# A nanobody against a clostridial CxxC protein

A phenylalanine on a helix marks this site on a CxxC motif-containing protein from Clostridia. Beside it lie a methionine, a cysteine and neighbouring strands. Nothing here rests on a binding measurement: every structure and effect is a prediction.

Target sequence: MIEKKTIICIGCPKGCSIKISHDGGSIQDISGYTCKKGLEYAQNELISPKRILTSTIKIKNGDPPLLPVKTKDAISKGKIFDCMKEICKIELQAPVALGTIVKSNIGGTGVDLVATNNISVKYAQLV

Starting nanobody: DVQLVESGGGLVQPGGSLRLSCAASESIEYYPPLAWYRQGPGEQRELVAVIIGDDLEDYADSVKGRFTISRDNAKNMVYLLMSNLRPEDTAVYYCNRPGMSPWGQGTQVTVSS

This is the structural model for those sequences.
Amino acid sequence: MIEKKTIICIGCPKGCSIKISHDGGSIQDISGYTCKKGLEYAQNELISPKRILTSTIKIKNGDPPLLPVKTKDAISKGKIFDCMKEICKIELQAPVALGTIVKSNIGGTGVDLVATNNISVKYAQLV
Amino acid sequence: DVQLVESGGGLVQPGGSLRLSCAASESIEYYPPLAWYRQGPGEQRELVAVIIGDDLEDYADSVKGRFTISRDNAKNMVYLLMSNLRPEDTAVYYCNRPGMSPWGQGTQVTVSS
Repeated sequence: MIEKKTIICIGCPKGCSIKISHDGGSIQDISGYTCKKGLEYAQNELISPKRILTSTIKIKNGDPPLLPVKTKDAISKGKIFDCMKEICKIELQAPVALGTIVKSNIGGTGVDLVATNNISVKYAQLV
Repeated sequence: DVQLVESGGGLVQPGGSLRLSCAASESIEYYPPLAWYRQGPGEQRELVAVIIGDDLEDYADSVKGRFTISRDNAKNMVYLLMSNLRPEDTAVYYCNRPGMSPWGQGTQVTVSS
């Protein structure tokens, strides 16, 4: 069955209205783009919608005791639960530095999970 | 710290429905990942559903098509609408942010004929 979808390209300031015809995920036609970035955006969005995953993990002796994390690159939306299952089991010990790779290949995505903040050791133990 | 309190559990027949609620003590608008977990008798707590932001959600395979997670930021609420319930869904259900402690008391769901 041929399905049609219209999307707005965000790859350049023109904001082209791109029309896509596809059959069960197989692209039949793409039109309305004015540049290569618009074409690539439309192809990627239809075939494999992707998002940056943000979350938190437990930090022992941290201040605060939660580490904000994100995937280094966008991941398939269909992988979110698998990633979250792994994330929910992770626990690290403070301190943790911004940019630390918390888990490589999170959820089998080929993408690393990284820290987005520094977490210091809880002060109550140092006084 | 945000406190999360679960409610809405109960006894229901197989095939029945329940809506669980999770009330937050503070605004949840800026806490994108919220999740429902469950723990059956003698089992480990397992992730059931996750919502990231307002409308990006995913589910364990065992509940896909039957459970729906949602959030209402204006009311500081997270919900789990459970339909077509089965005896294996019997558990204490918890709402939490990934990695956050302590856990709430949870809300018991019992599916029994």

Numbering runs sequentially along each chain, without an antibody scheme. At the outset, nanobody framework residues Y37, L47 and A60 cover the target's helical F81, M84, K85 and C88, while the binding loops, CDR1 to CDR3, reach the surrounding surface. All mutations are in the nanobody, and each mutant is compared with the parent sequence, the best design so far.

## G99→N

What happens when this CDR3 glycine becomes asparagine?

Prediction: Computed binding goes down. G99 only grazes the target's T56, I57, K58 and L66, yet the mutant has no reliable pose. Glycine's small size or backbone freedom may matter here.

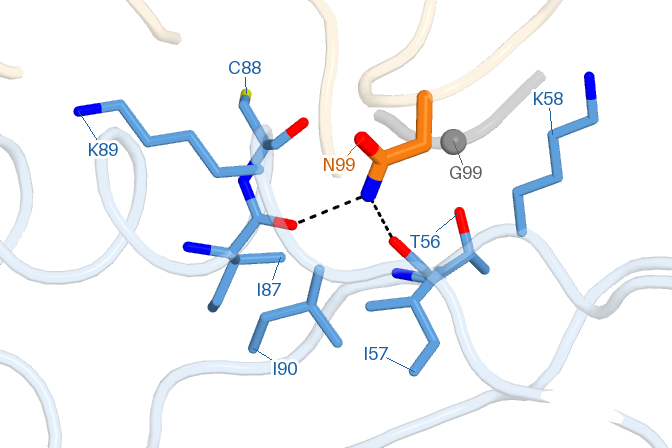
G99→N near target T56, I57 and C88, with the old side chain gray, the new one orange and target residues blue. Only one of the repeated predictions is pictured each time, with dashes for its possible hydrogen bonds; the text goes by what most predictions agree on, which may be fewer bonds.

## L56→F and R97→K

How does an aromatic ring in CDR2 fare alongside lysine in CDR3?

Prediction: The mutant comes out ahead and becomes the parent sequence. F56 keeps leucine's packing against target K77 and I80 but leaves R51. K97 settles against target T56 and L66, which arginine only brushed. Elsewhere, nanobody I52 loses target L53, and nanobody D58 loses target I80 and its hydrogen bond to the F81 backbone. Either mutation, or both, could supply the gain.

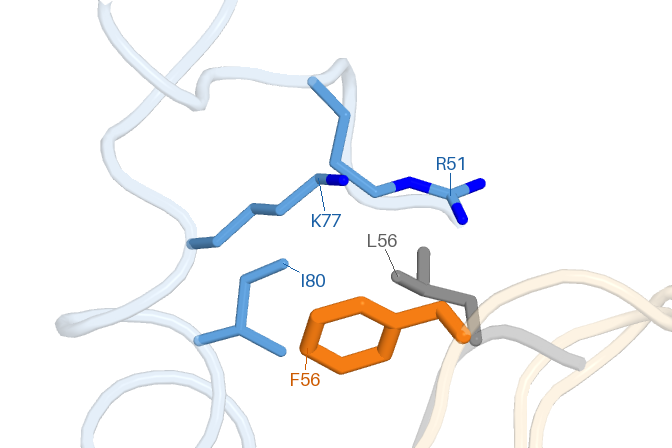
L56→F beside target R51, K77 and I80, with the old binder laid onto the new pose.

## F56→M

Can methionine stand in for the CDR2 ring?

Prediction: It ranks far lower. M56 touches target R51 and I80 but gives up K77, and nanobody K97 loses target L66. The earlier contacts of nanobody I52 and D58 return without rescuing it. A flat ring may suit the hydrocarbon stem of target K77 better than a flexible chain does.

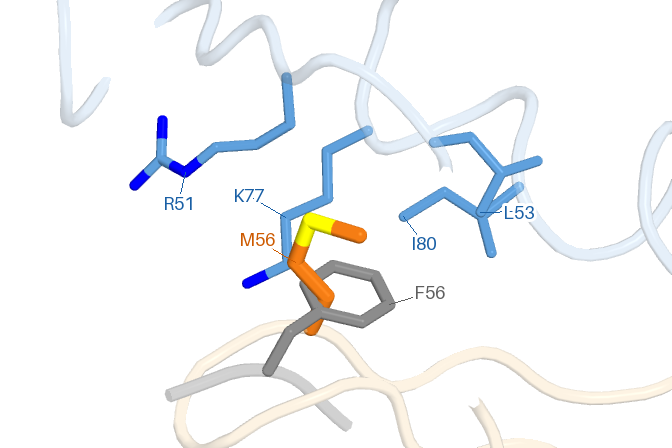
F56→M among target R51, L53, K77 and I80.

## F56→E and P98→S

What about glutamate in CDR2 together with serine in CDR3?

Prediction: The predicted loss is large, and the pose shifts. E56 forms a salt bridge with target K77 but leaves I80. P98 has a backbone hydrogen bond to target T56 and packs against M84 and C88; S98 instead bonds to T54 and S55. Nanobody D55 also loses its salt bridge to target R51. The new polar contacts apparently cannot repay these losses, though neither mutation can be blamed alone.

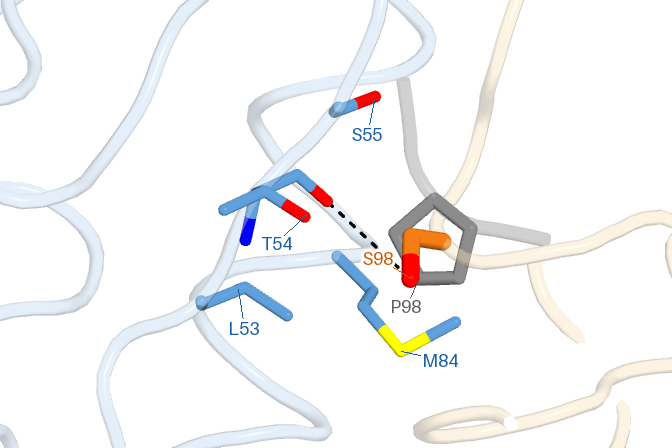
P98→S near target T54, S55 and M84, with the old binder laid onto the new pose.

## G99→N with F56 and K97

How does this CDR3 asparagine fare in the current parent sequence?

Prediction: Computed binding drops sharply. Glycine's light touch on the target strand around I57 again gives way to an uncertain pose.

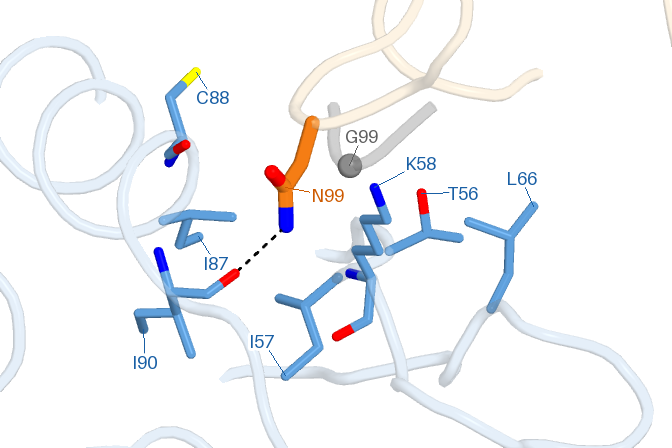
G99→N near target T56, I57, K58 and L66.

## D55→Q and P98→G

What follows from neutralizing a CDR2 aspartate and putting glycine in CDR3?

Prediction: The mutant falls far behind, with no dependable pose. Glutamine lacks the charge that pairs D55 with target R51, and glycine lacks the ring that P98 lays against target M84 and C88. Either could be responsible.

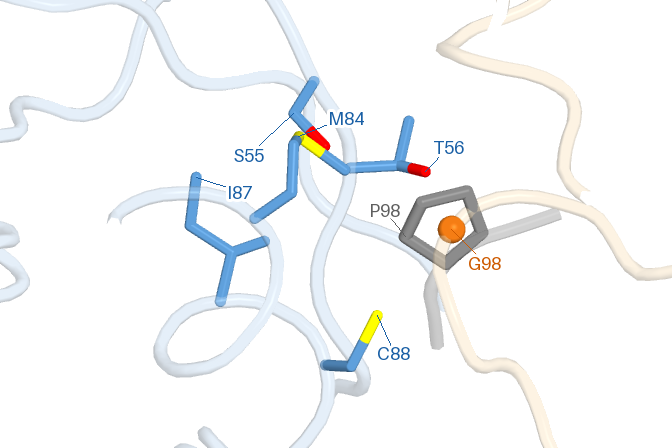
P98→G near target T56, M84 and C88, with the mutant laid onto the earlier pose.

## D58→M

Does a hydrophobic side chain suit this CDR2 position?

Prediction: It brings a large predicted loss. D58 rests against target F81, which might seem to invite methionine, but the mutant cannot be placed with confidence. Aspartate's shortness or polarity may be what fits.

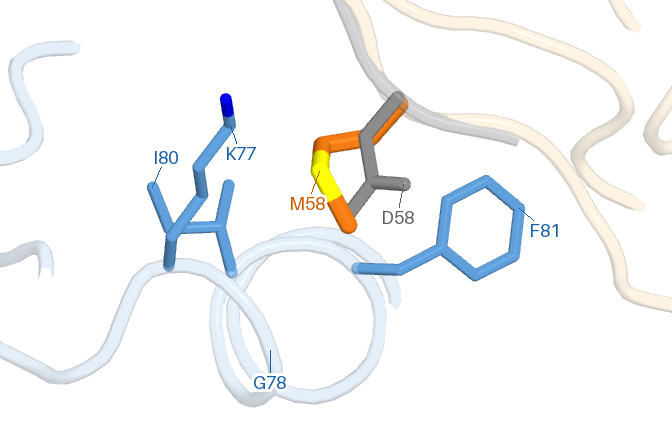
D58→M beside target I80 and F81.

## P32→A

What does alanine do in place of this CDR1 proline?

Prediction: The mutant ranks lower. Neither residue holds a steady target contact, but nanobody P98 loses its packing on target C88. The effect may be indirect, through loop shape.

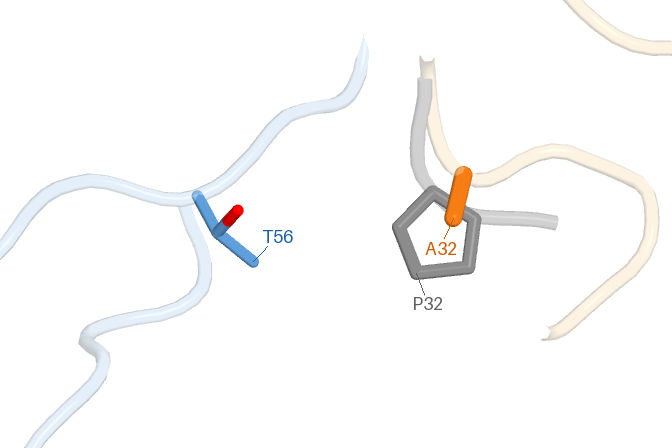
P32→A with target T56.

## Y31→F

Does the hydroxyl of this CDR1 tyrosine matter?

Prediction: Computed binding stays about level, and the parent sequence is kept. Neither ring touches the target consistently, so the hydroxyl seems to contribute little.

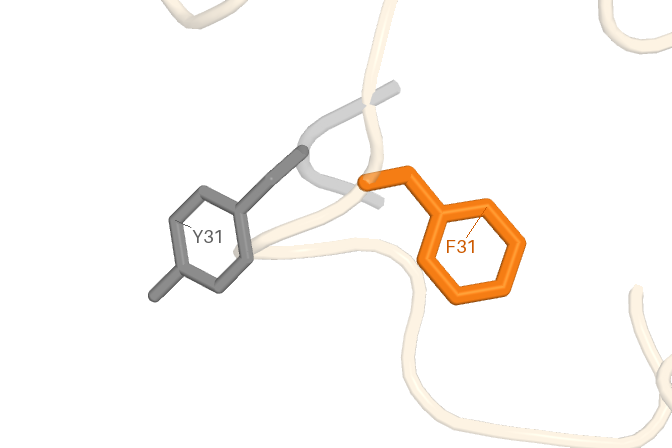
Y31→F, with no target residue close enough to be drawn.

## P98→Y

How does tyrosine compare with proline in CDR3?

Prediction: It comes out far behind, without a trustworthy pose. Here the proline is replaced alone, so the loss belongs to this position. Its compact ring probably fits against target M84 and C88 while holding the backbone ready to bond with target T56.

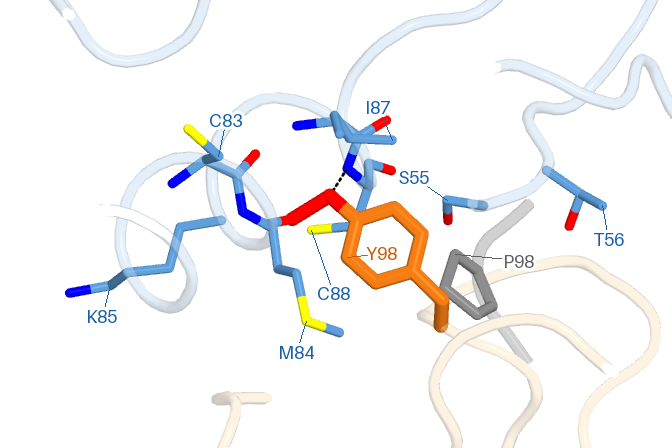
P98→Y near target T56, M84 and C88.

## K97→Q and P98→E

What if these CDR3 neighbours become glutamine and glutamate?

Prediction: Computed binding goes down steeply, and no clear pose emerges. The parent's K97 lies against target T56 and L66, and its P98 against M84 and C88. A charge may be unwelcome on that last, nonpolar patch, but the two mutations cannot be separated.

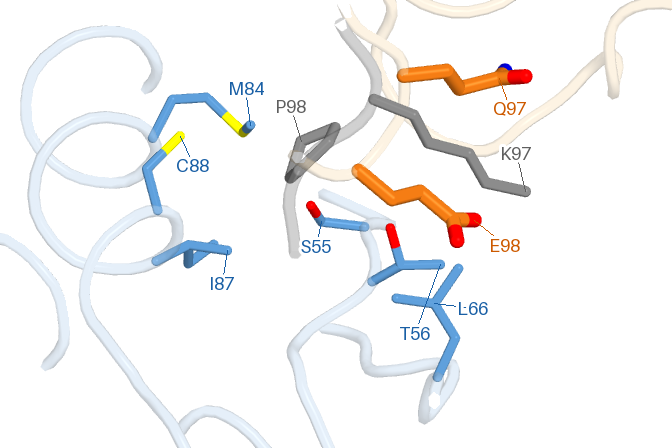
P98→E and K97→Q near target T56, L66, M84 and C88, with the mutant laid onto the earlier pose.

## D58→W

How does tryptophan do at this CDR2 position?

Prediction: The mutant ranks much lower. Ring stacking on target F81 is conceivable, but no convincing pose appears. As with methionine, a larger, more hydrophobic residue seems a poor substitute for aspartate.

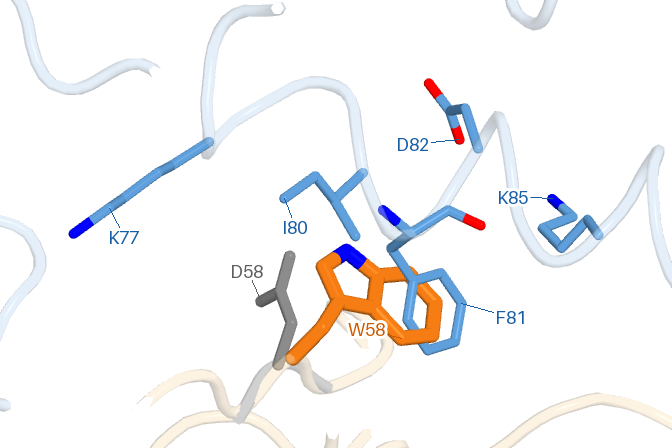
D58→W near target I80, F81 and K85.

## Y59→V

What does a small, branched residue do at the end of CDR2?

Prediction: Computed binding goes up, and V59 joins the parent sequence. Tyrosine and valine both merely skim target F81, so the contacts do not explain the gain.

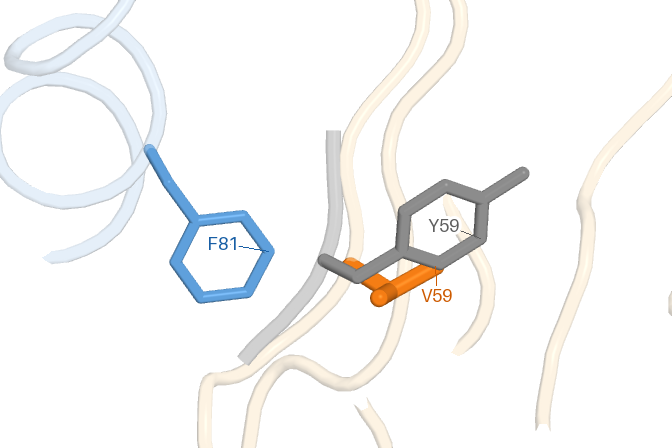
Y59→V near target F81.

## G99→N with V59

How does asparagine in CDR3 fare once valine is in place?

Prediction: The predicted loss is large. Where glycine only skirts the target, N99 hydrogen-bonds to the backbone of target T56 and I87 and packs on C88. Those bonds may come at the price of crowding or loop strain.

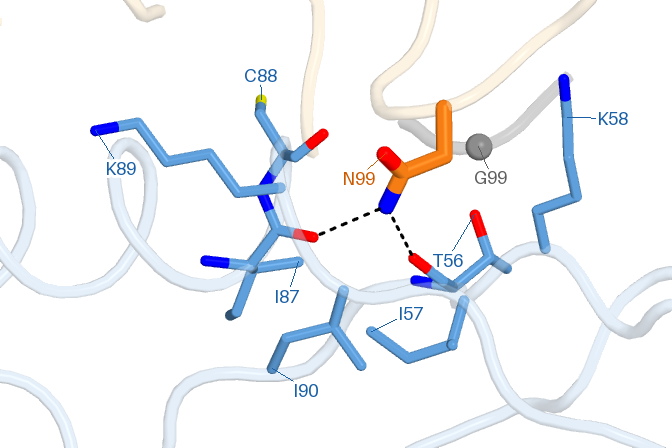
G99→N among target T56, I87 and C88.

## P32→N

What does asparagine do in place of the CDR1 proline?

Prediction: The mutant ranks higher and becomes the parent sequence. P32, which in this background rests on target S55, gives way to an amide that hydrogen-bonds to target T54. The backbone of nanobody Y31 now bonds to T54 too. Alanine offers no such polar side chain, which may explain the different outcomes.

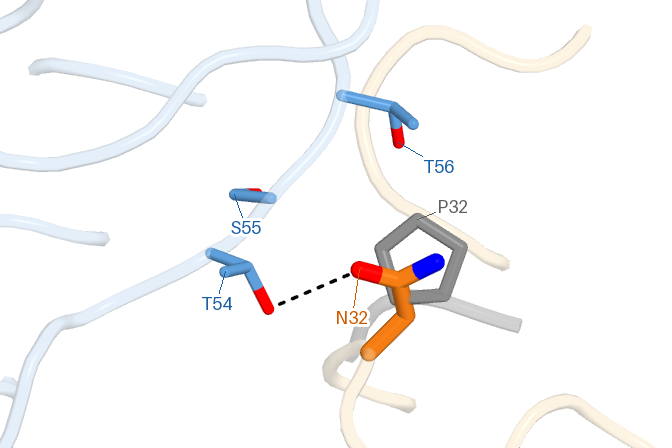
P32→N beside target T54, S55 and T56.

## G99→N with N32 and V59

How does the CDR3 asparagine fare alongside the new CDR1?

Prediction: It comes out behind. N99 again bonds to the backbone of target T56 and I87, and packs on I57, K58 and C88. Richer contacts still do not outdo glycine, consistent with a cost in space or loop shape.

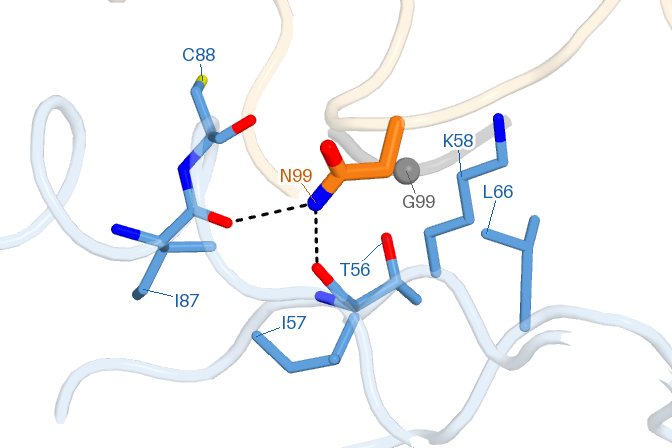
G99→N among target T56, I57, K58, I87 and C88.

## The resulting nanobody

The best design carries P32→N, L56→F, Y59→V and R97→K. It ranks far above the start in the prediction, with a confidently modelled interface.

Final sequence: DVQLVESGGGLVQPGGSLRLSCAASESIEYYNPLAWYRQGPGEQRELVAVIIGDDFEDVADSVKGRFTISRDNAKNMVYLLMSNLRPEDTAVYYCNKPGMSPWGQGTQVTVSS

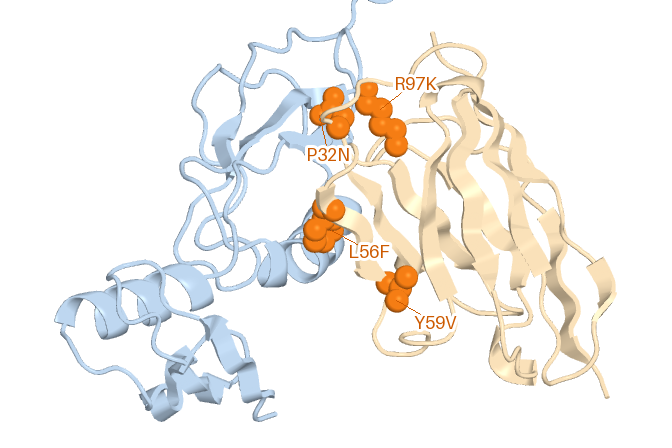
The whole final complex, with the target pale blue, the nanobody pale orange and the side chains that differ from the start as orange spheres.

## What does this target want?

The predictions favor a largely nonpolar cover for the target's F81, M84, K85 and C88, supplied by nanobody P33, Y37, L47, V50, A60 and P98. In CDR2, they favor aromatic F56 against target K77 and I80, short D58 beside target F81, and valine over tyrosine at 59. Acidic nanobody D55, never mutated alone, pairs with target R51 and K77.

Along the target's strands, the preferred design offers hydrogen bonds to T54 from N32 and the Y31 backbone. It lays K97 against target T56 and L66, while rigid P98 bonds to T56 through its backbone.

The predictions argue against methionine at nanobody position 56, bulky hydrophobic residues at 58, alanine at 32, asparagine at 99 and replacing P98. Added contacts alone do not guarantee a predicted gain.